Client: What is the target, and where does the antibody sit on it?

Consultant: It is a DUF218 domain-containing protein from an unclassified Bacteroidota, possibly just one domain. The site spans helices, strands and loops, mixing charged and hydrophobic side chains.

Client: Here is the target sequence: MLLFFSNNFVFDEFMRSWEMKMVNINGKNYDVGVLLGGGIVTYDKAFDRYIFRKNTDRLWQTIELYKTGIIKKMLISGGPGSLSYRNYNEADLIKKYLLRIGIDSADIIVDNKSDNTYQNAFYCAKIIKEVFPNGKYLLITSSYHMRRSNACFAKQGIVADLYPVDKYAGDVRNMNLEHIIVPNIITFSNWSLLFHEWIGYVVYLFSGYL

And here is the starting antibody Fv: VH: EVQLQESGPSLVKPSQTLSLTCSVTGDSVDLGLNSWIRKFPGNKLEYMGYIDRNGDIFYHPSLKSRISITRDTSKNQYYLQLNSVTTEDTATYYCARGYLFYWGQGTSVTVSS VL: DIVLTQSPATLSVTPGDSVSLSCRASQSINNYLHWYQQKSHESPRLLIKYANELDSGIPSRFSGSGSGTDFTLSINSVETEDFGMYFCQQNKKLLKTFGGGTKLEIK

Predicted complex (target, then binder):
């Protein structure tokens, strides 16, 4: 059991089957890119600075999509954030950061009411139907999270193209012998992430969120 | 269906404060963009500002020193306060919801001694 | 500030005529241009959103075109209920601005 869950190659096979494929965005543009928060940024009050966390690829890819004109506006939907012992709304922090780096505030829309993936879909759907009723939408989140996220959005009647980022396994096998054989303690952490998504998907299914 | 109803005085003396209320029904005031817009005599429309679903505010730069937009989620209302009014503030005041405005009925306000 | 210039200021037409109203922006606003109708003693009503999309319940005789800085509202075969004021409005920036309006009146 310890050798099974410490093996990167074994983990990659399970994660690869769970990760969703990227949509071809060549020649496309979207009225809004929906950035799903969760582990992207916290705020260090003592030094007045942003601390970027494990899911930061979601943010960087969204900024690139915006700067290259693929998405016209950003909808930032956050979950609970943390900074020391105080919860800050992550979506509000991301907006403040985007303003600091010069993004036009007219192009940033925020949902600061969501604490979970169901709420991300619920509140984002209300905003999308109000602001972009006949638009084209791009859903941006980590590849491991995309399956549950897209299912929630589809339940709310939002059909979006998928832009999975922050890939763990990807489409190409790593055939490096060290990767295949050598145990890695970080792999246990990656299994925890995958189990969370598997359990979360089942819970959401029985709750009618999907 | 969202419904908006403006209320407040129809006559205000110069240098006083104009206070208007927008009552929102059919949706929560904290789930949308809540704007104030005014129409001057001569059919000129001016966007005054908003308080959004997140509580963030924006004011027209020319009004920034004397305007305040607030909300009360428990009453499902949002408010306009315009200080130090002059006769140039005589207008029909509308509350409006959303990015693609859904307008209230409007309330006519005259600033006169 | 993004200035919207509407022309003409007044259009006098006979029911059945087809008309076009112009709105020009001082800088590019992509397709973030919307058209409103205001009849006497009524609140403004959304007609066209995002330059060319009819709002729900708006007759098909209304249409919109344009992108960037030049926009047009067209009314094919004006009806007596169509007389009133028409405003363009942009929401490209936080400071929303309106055009000066075009009055559509009976000849």
């Amino acid at each position: 059991m310890l050798l099974f869950f410490s093996n990167n190659f074994v983990f990659d096979e399970f994660m690869r089957s769970w990760e969703m494929k990227m949509v071809n965005i060549n020649g496309k543009n979207y009225d809004v890119g929906v950035l799903l928060g969760g582990g992207i940024v916290t705020y260090d009050k003592a030094f007045d600075r942003y601390i970027f966390r494990k899911n930061t690829d979601r943010l960087w890819q969204t900024i690139e999509l915006y700067k290259t004109g693929i998405i016209k506006k950003m909808l930032i939907s956050g979950g609970p954030g943390s900074l020391s012992y105080r919860n800050y709304n992550e979506a509000d922090l991301i907006k403040k950061y985007l303003l600091r780096i010069g993004i036009d505030s007219a192009d940033i829309i925020v949902d600061n009411k969501s604490d979970n993936t169901y709420q991300n879909a619920f509140y984002c759907a209300k905003i999308i139907k109000e602001v972009f009723p006949n638009g084209k939408y791009l859903l941006i989140t980590s590849s491991y999270h995309m399956r549950r996220s897209n299912a929630c959005f589809a339940k709310q009647g939002i059909v979006a193209d998928l832009y999975p980022v922050d890939k763990y396994a990807g489409d190409v096998r790593n055939m490096n012998l060290e990767h295949i054989i050598v145990p890695n303690i970080i792999t246990f952490s990656n299994w925890s992430l995958l189990f969370h998504e598997w359990i979360g998907y089942v819970v959401y299914l029985f709750s009618g969120y999907l | 269906e969202v419904q908006l109803q403006e209320s407040g005085p129809s006559l205000v003396k110069p240098s006083q404060t104009l206070s208007l209320t927008c009552s929102v029904t059919g949706d929560s005031v904290d789930l949308g963009l809540n704007s104030w817009i005014r129409k001057f005599p001569g059919n000129k429309l001016e966007y005054m500002g908003y308080i959004d679903r997140n509580g963030d505010i924006f004011y027209h730069p020319s009004l920034k020193s004397r305007i305040s937009i607030t909300r009360d989620t428990s009453k499902n209302q949002y408010y306009l306060q315009l200080n130090s009014v002059t006769t140039e503030d005589t207008a029909t005041y509308y509350c409006a919801r959303g990015y693609l405005f859904y307008w209230g009925q409007g309330t006519s306000v005259t600033v006169s001694s | 500030d993004i200035v919207l210039t509407q022309s003409p200021a007044t259009l006098s037409v006979t029911p059945g005529d087809s008309v076009s109203l112009s709105c020009r922006a001082s800088q590019s606003i992509n397709n973030y241009l919307h058209w409103y109708q205001q009849k006497s003693h009524e609140s403004p009503r959304l007609l066209i959103k995002y330059a060319n999309e009819l709002d729900s319940g708006i007759p098909s005789r209304f249409s919109g075109s344009g992108s960037g800085t030049d926009f047009t509202l067209s009314i094919n075969s004006v009806e007596t209920e169509d007389f009133g004021m028409y405003f363009c409005q942009q929401n490209k920036k936080l400071l929303k601005t309106f055009g000066g309006g075009t009055k559509l009146e009976i000849k």

Consultant: Numbering runs sequentially along each chain. Antibody residues are marked heavy or light, and all others are the target's. Every structure and binding effect here is a model's presumably reasonable guess, not a measurement.

Client: What happens with heavy D30M and heavy L31T?

Consultant: The pair is predicted to destabilize the complex severely, leaving no reliable pose. In CDR-H1, heavy D30 makes a backbone hydrogen bond with K113, and heavy L31 rests against K113, Y123 and K126. Losing the charge or the leucine's hydrophobic reach could be responsible.

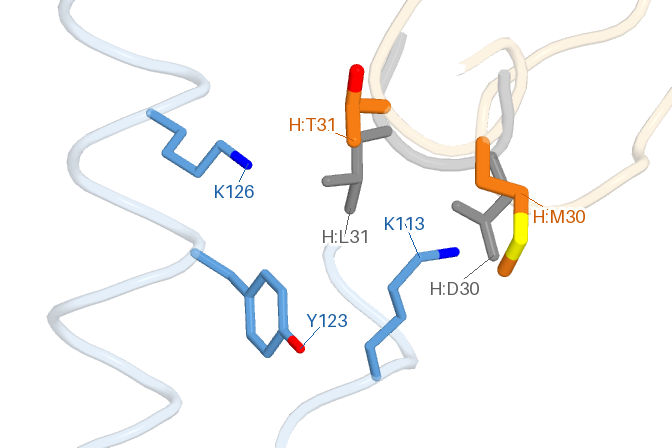
Heavy D30M and heavy L31T near target K113, Y123 and K126, with old side chains gray, new ones orange and target residues blue. Dashes in these pictures mark polar contacts in a single prediction; the description keeps to bonds found in a majority of the models.

Client: What about heavy L33F?

Consultant: This swap is expected to enhance affinity and becomes the running best. Both side chains only graze E130, and heavy D30 loses its packing against K113, so the contacts don't explain the gain. The ring may support CDR-H1 better.

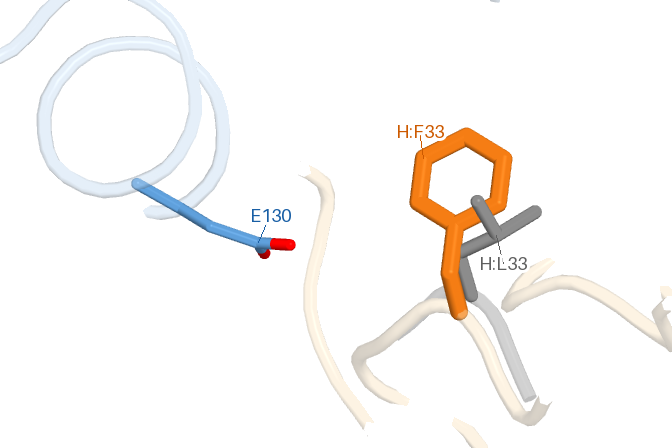
Heavy L33F near target E130.

Client: Suppose we add heavy Y99G, light Y50R and light E53Y.

Consultant: That is expected to reduce affinity sharply, and the pose becomes uncertain. Heavy Y99 in CDR-H3 covers V131 and hydrogen-bonds to K73 and, through backbone, E130. In CDR-L2, light Y50 bonds to the V131 backbone and light E53 to N134. All three change, so blame cannot be assigned.

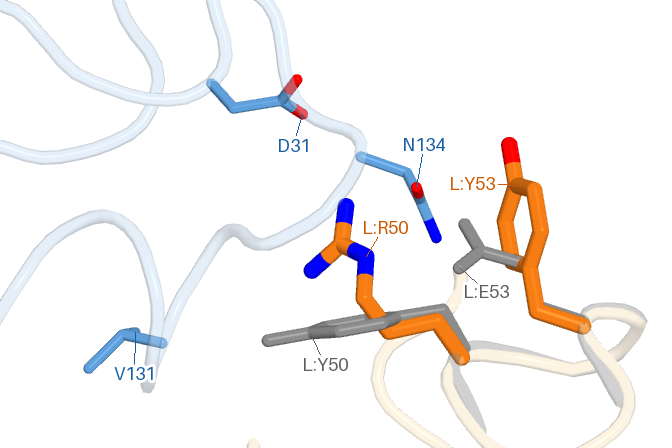
Light Y50R and light E53Y, overlaid on the earlier pose, near target D31, V131 and N134.

Client: And heavy G98D alone?

Consultant: It is predicted to destabilize the complex greatly, with no dependable placement. The CDR-H3 glycine just brushes E130. Aspartate probably crowds the loop and brings negative charge near that glutamate.

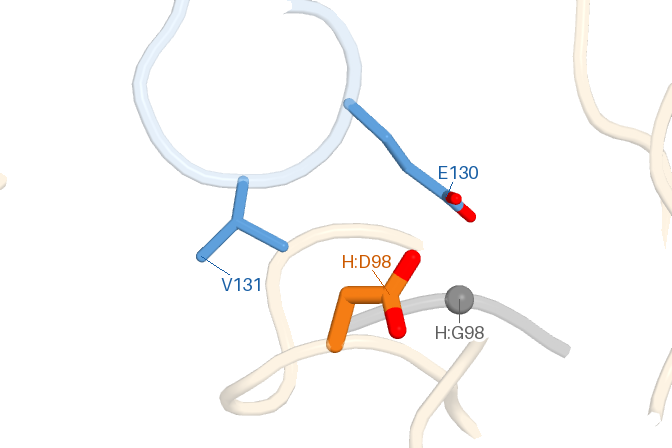
Heavy G98D near target E130 and V131.

Client: How does heavy Y99K fare?

Consultant: The swap is expected to reduce affinity steeply, and no convincing pose emerges. Tyrosine offers V131 a broad face and K73 a hydrogen-bond partner. Lysine lacks the ring and may repel K73.

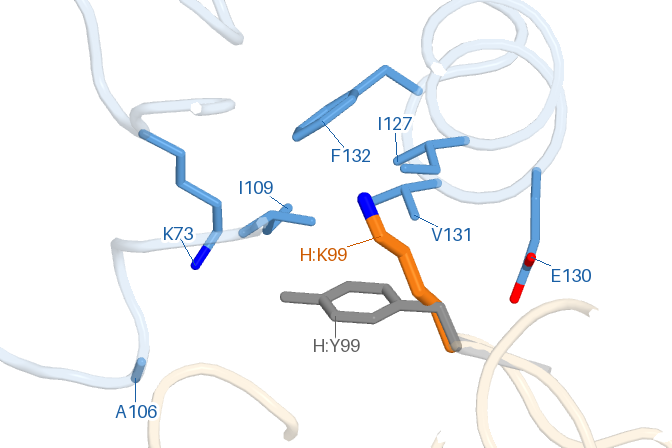
Heavy Y99K, overlaid on the earlier pose, near target K73, E130 and V131.

Client: Take heavy F33Y, heavy R53F and light L94T together.

Consultant: They are predicted to destabilize the complex badly, leaving its arrangement unclear. Heavy R53 in CDR-H2 pairs with E130, lies against I127 and makes a backbone bond with K113. Phenylalanine cannot keep that salt bridge. However, heavy F33 also gains a hydroxyl near E130, and light L94 shrinks where it meets S105 and A106, so any swap could contribute.

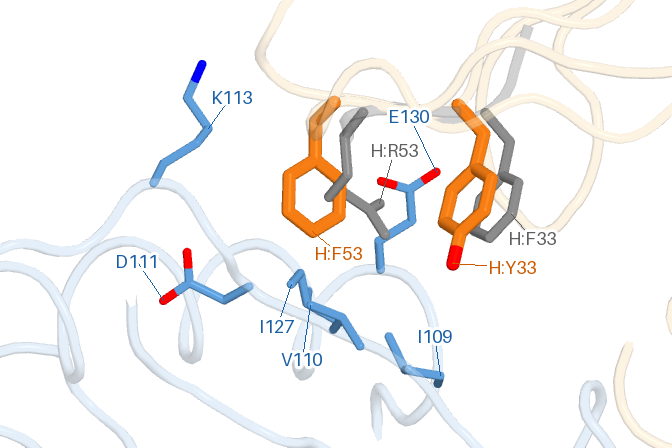
Heavy R53F and heavy F33Y near target K113, I127 and E130.

Client: What of heavy D30H with light Y50K?

Consultant: This mutant is expected to reduce affinity drastically and has no trustworthy pose. Heavy D30 forms a salt bridge with K113 in the running best, which histidine cannot replace. The lysine also removes the tyrosine that bonds to the V131 backbone. Either loss might matter.

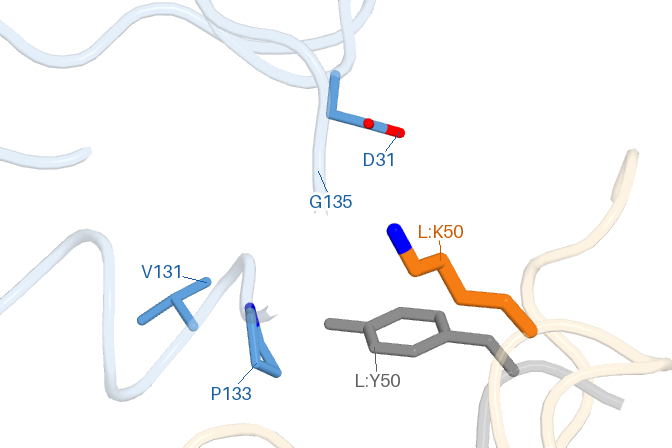
Light Y50K near target D31, V131 and P133.

Client: How about light Y32D, light E53N and light K92L?

Consultant: These are predicted to destabilize the complex, though less severely. Light Y32 in CDR-L1 leans on K73, whereas aspartate finds no lasting contact despite its opposite charge. Light N53 loses the bond to N134, perhaps being too short, and light L92 skims A106 as the lysine does. Heavy D30 regains its K113 packing, apparently without compensating.

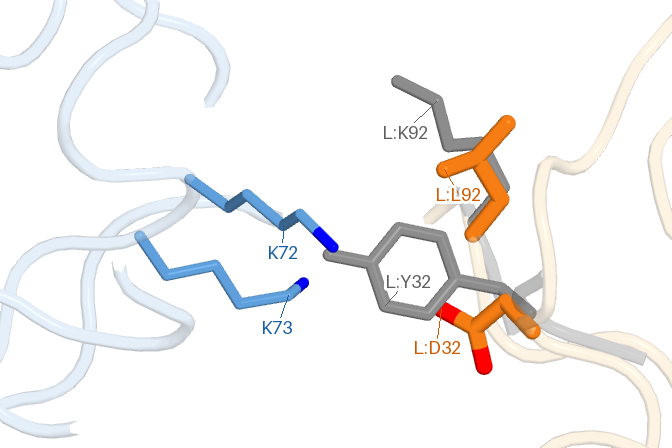
Light Y32D and light K92L near target K72 and K73.

Client: And heavy N54T, light E53Q and light L94D?

Consultant: The combination is expected to enhance affinity and becomes the running best, alongside heavy L33F. Heavy T54 trades asparagine's backbone-directed bonds to V110 and N112 for packing against D92 and V110. Light Q53 has glutamate's length and keeps the N134 bond. Light D94 in CDR-L3 stays against A106 and adds a hydrogen bond to S105, despite nearing the like-charged D104. Elsewhere, heavy D52 pairs with K95, heavy D30 packs against K113 and light Y50 meets P133. No single swap can take the credit.

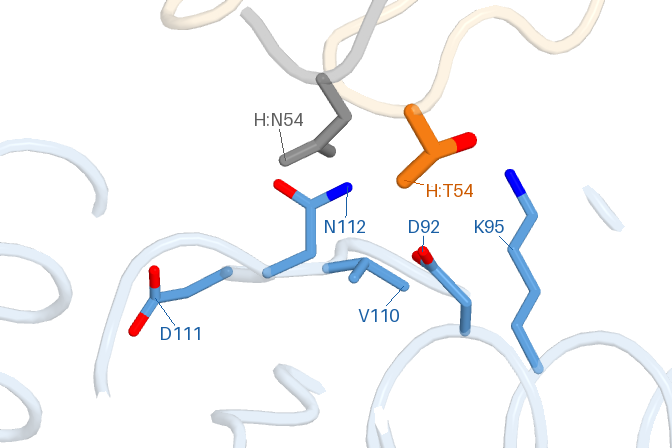
Heavy N54T near target D92, V110 and N112.

Client: What do heavy Y99H and heavy L100A do?

Consultant: They are expected to reduce affinity. Histidine loses the tyrosine's contacts with E130 and V131, and alanine loses a faint touch on E130. Heavy L31 gains K126 and heavy F33 gains I109 and E130, but the heavy R53 salt bridge and the light-chain contacts with P133 and N134 disappear. The smaller CDR-H3 side chains may let the interface shift.

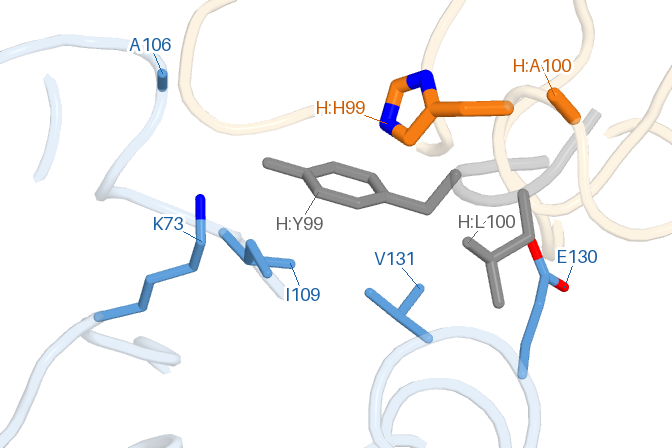
Heavy Y99H and heavy L100A near target K73, E130 and V131.

Client: What about heavy R53P by itself?

Consultant: It is predicted to destabilize the complex heavily, with no credible pose. Proline gives up the arginine's E130 salt bridge and its reach to I127, and restricts the backbone. In this setting, apparently nothing compensates.

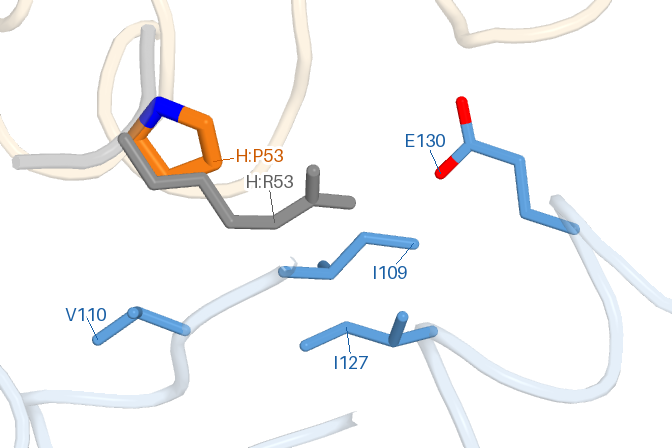
Heavy R53P near target I127 and E130.

Client: And heavy R53P with heavy F58Y?

Consultant: This pair is also expected to reduce affinity greatly, and the pose stays unresolved. Heavy F58 has no persistent target contact, and adding a hydroxyl there does not offset the proline.

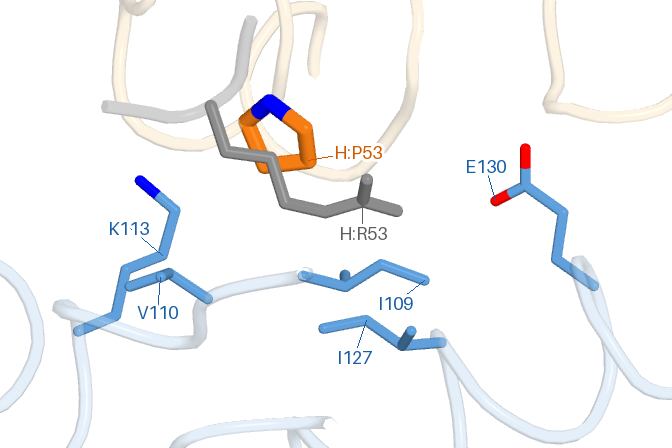
Heavy R53P near target K113, I127 and E130.

Client: How do heavy T54Y and light N91T fare?

Consultant: They are predicted to destabilize the complex sharply, without a clear docking position. Tyrosine may be too large where threonine fits against D92 and V110. Light N91 has no regular target contact, but its swap could act indirectly.

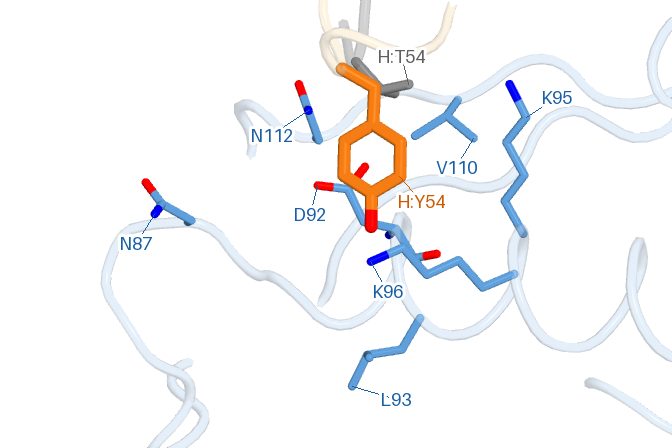
Heavy T54Y, overlaid on the earlier pose, near target D92, K95 and V110.

Client: What about heavy R53P with heavy L100A?

Consultant: Together they are predicted to stabilize the complex, and both join the running best. Heavy P53 gives up I127 and E130 but makes a backbone bond with K113, as does heavy D30, while heavy L31 packs against K126. There are apparent costs: heavy D27 nears the like-charged E130, and contacts from heavy D52 to K95, heavy Y99 to E130 and light Y50 to P133 lapse. Comparison with the lone proline shows that heavy L100A makes the difference, although the alanine holds no target contact. It may give the loops room to resettle.

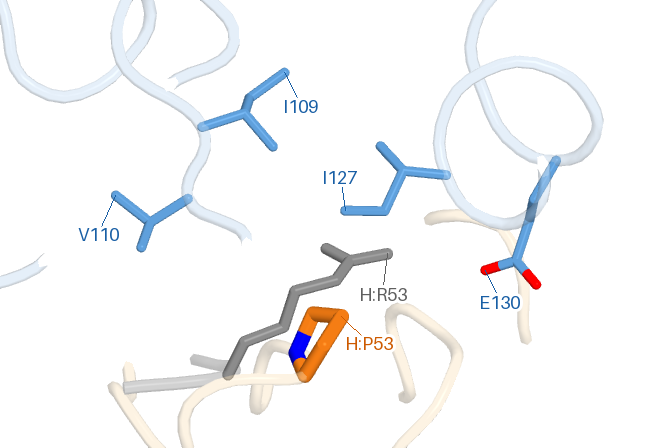
Heavy R53P near target V110, I127 and E130.

Client: And heavy D52G with heavy R97A?

Consultant: That mutant is expected to reduce affinity severely and yields no reliable pose. Heavy R97 in CDR-H3 lies against E130 and forms a salt bridge, while heavy D52 scarcely reaches K95. Losing the arginine seems the likelier cause, though glycine could also loosen CDR-H2.

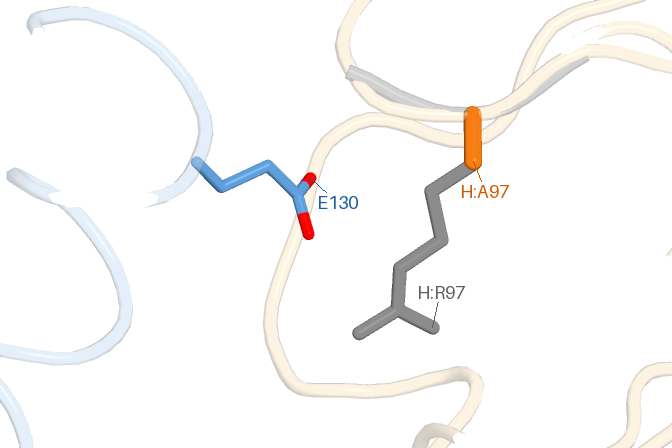
Heavy R97A, overlaid on the earlier pose, near target E130.

Client: What happens with heavy D56E, heavy Y99V and light Y50F?

Consultant: They are predicted to destabilize the complex greatly, leaving the pose in doubt. Glutamate lengthens the side chain paired with K95, valine removes a ring from V131, and phenylalanine lacks the hydroxyl that presumably bonds to the V131 backbone. Their effects cannot be separated.

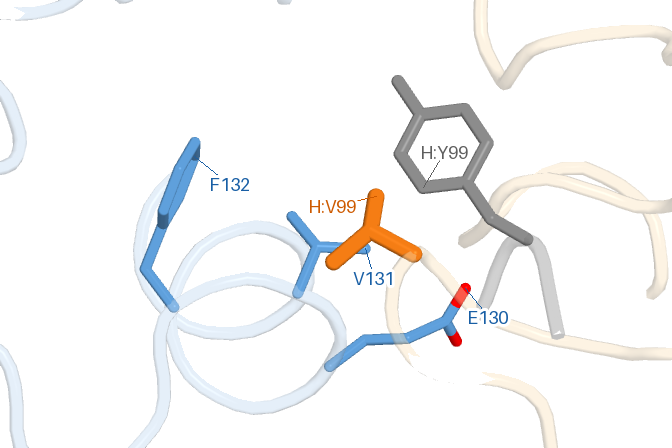
Heavy Y99V, overlaid on the earlier pose, near target E130, V131 and F132.

Client: Which design is best overall?

Consultant: The one carrying heavy L33F, heavy R53P, heavy N54T, heavy L100A, light E53Q and light L94D. It is expected to enhance affinity greatly over the start, with a confidently modelled interface.

Its sequence is: VH: EVQLQESGPSLVKPSQTLSLTCSVTGDSVDLGFNSWIRKFPGNKLEYMGYIDPTGDIFYHPSLKSRISITRDTSKNQYYLQLNSVTTEDTATYYCARGYAFYWGQGTSVTVSS VL: DIVLTQSPATLSVTPGDSVSLSCRASQSINNYLHWYQQKSHESPRLLIKYANQLDSGIPSRFSGSGSGTDFTLSINSVETEDFGMYFCQQNKKDLKTFGGGTKLEIK

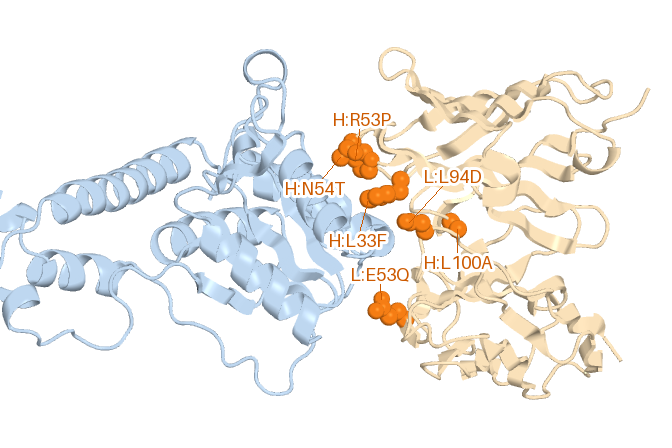
The whole final complex, with the target pale blue, the antibody pale orange and changed side chains as orange spheres.

Client: So what does this target want from a binder?

Consultant: The predictions favor aromatic rings around V131. Heavy F33 ends up against I109, I127 and V131, joined on V131 by heavy Y99 and heavy F101, while light Y50 bonds to its backbone. Beside it, E130 takes a positive partner in heavy R97 and a backbone bond from heavy G98.

Around that center, they favor acidic heavy D30 and hydrophobic heavy L31 at K113, compact heavy T54 at V110, and light Y32 against K73. Heavy D56 pairs with K95, light K93 with D104, and light D94 hydrogen-bonds to S105.

They disfavor aspartate at heavy G98, lysine at heavy Y99, and heavy R53P without heavy L100A. Other replacements of heavy Y99, and those of heavy D30, heavy R97 and light Y50, also look risky, though that evidence comes only from combined swaps.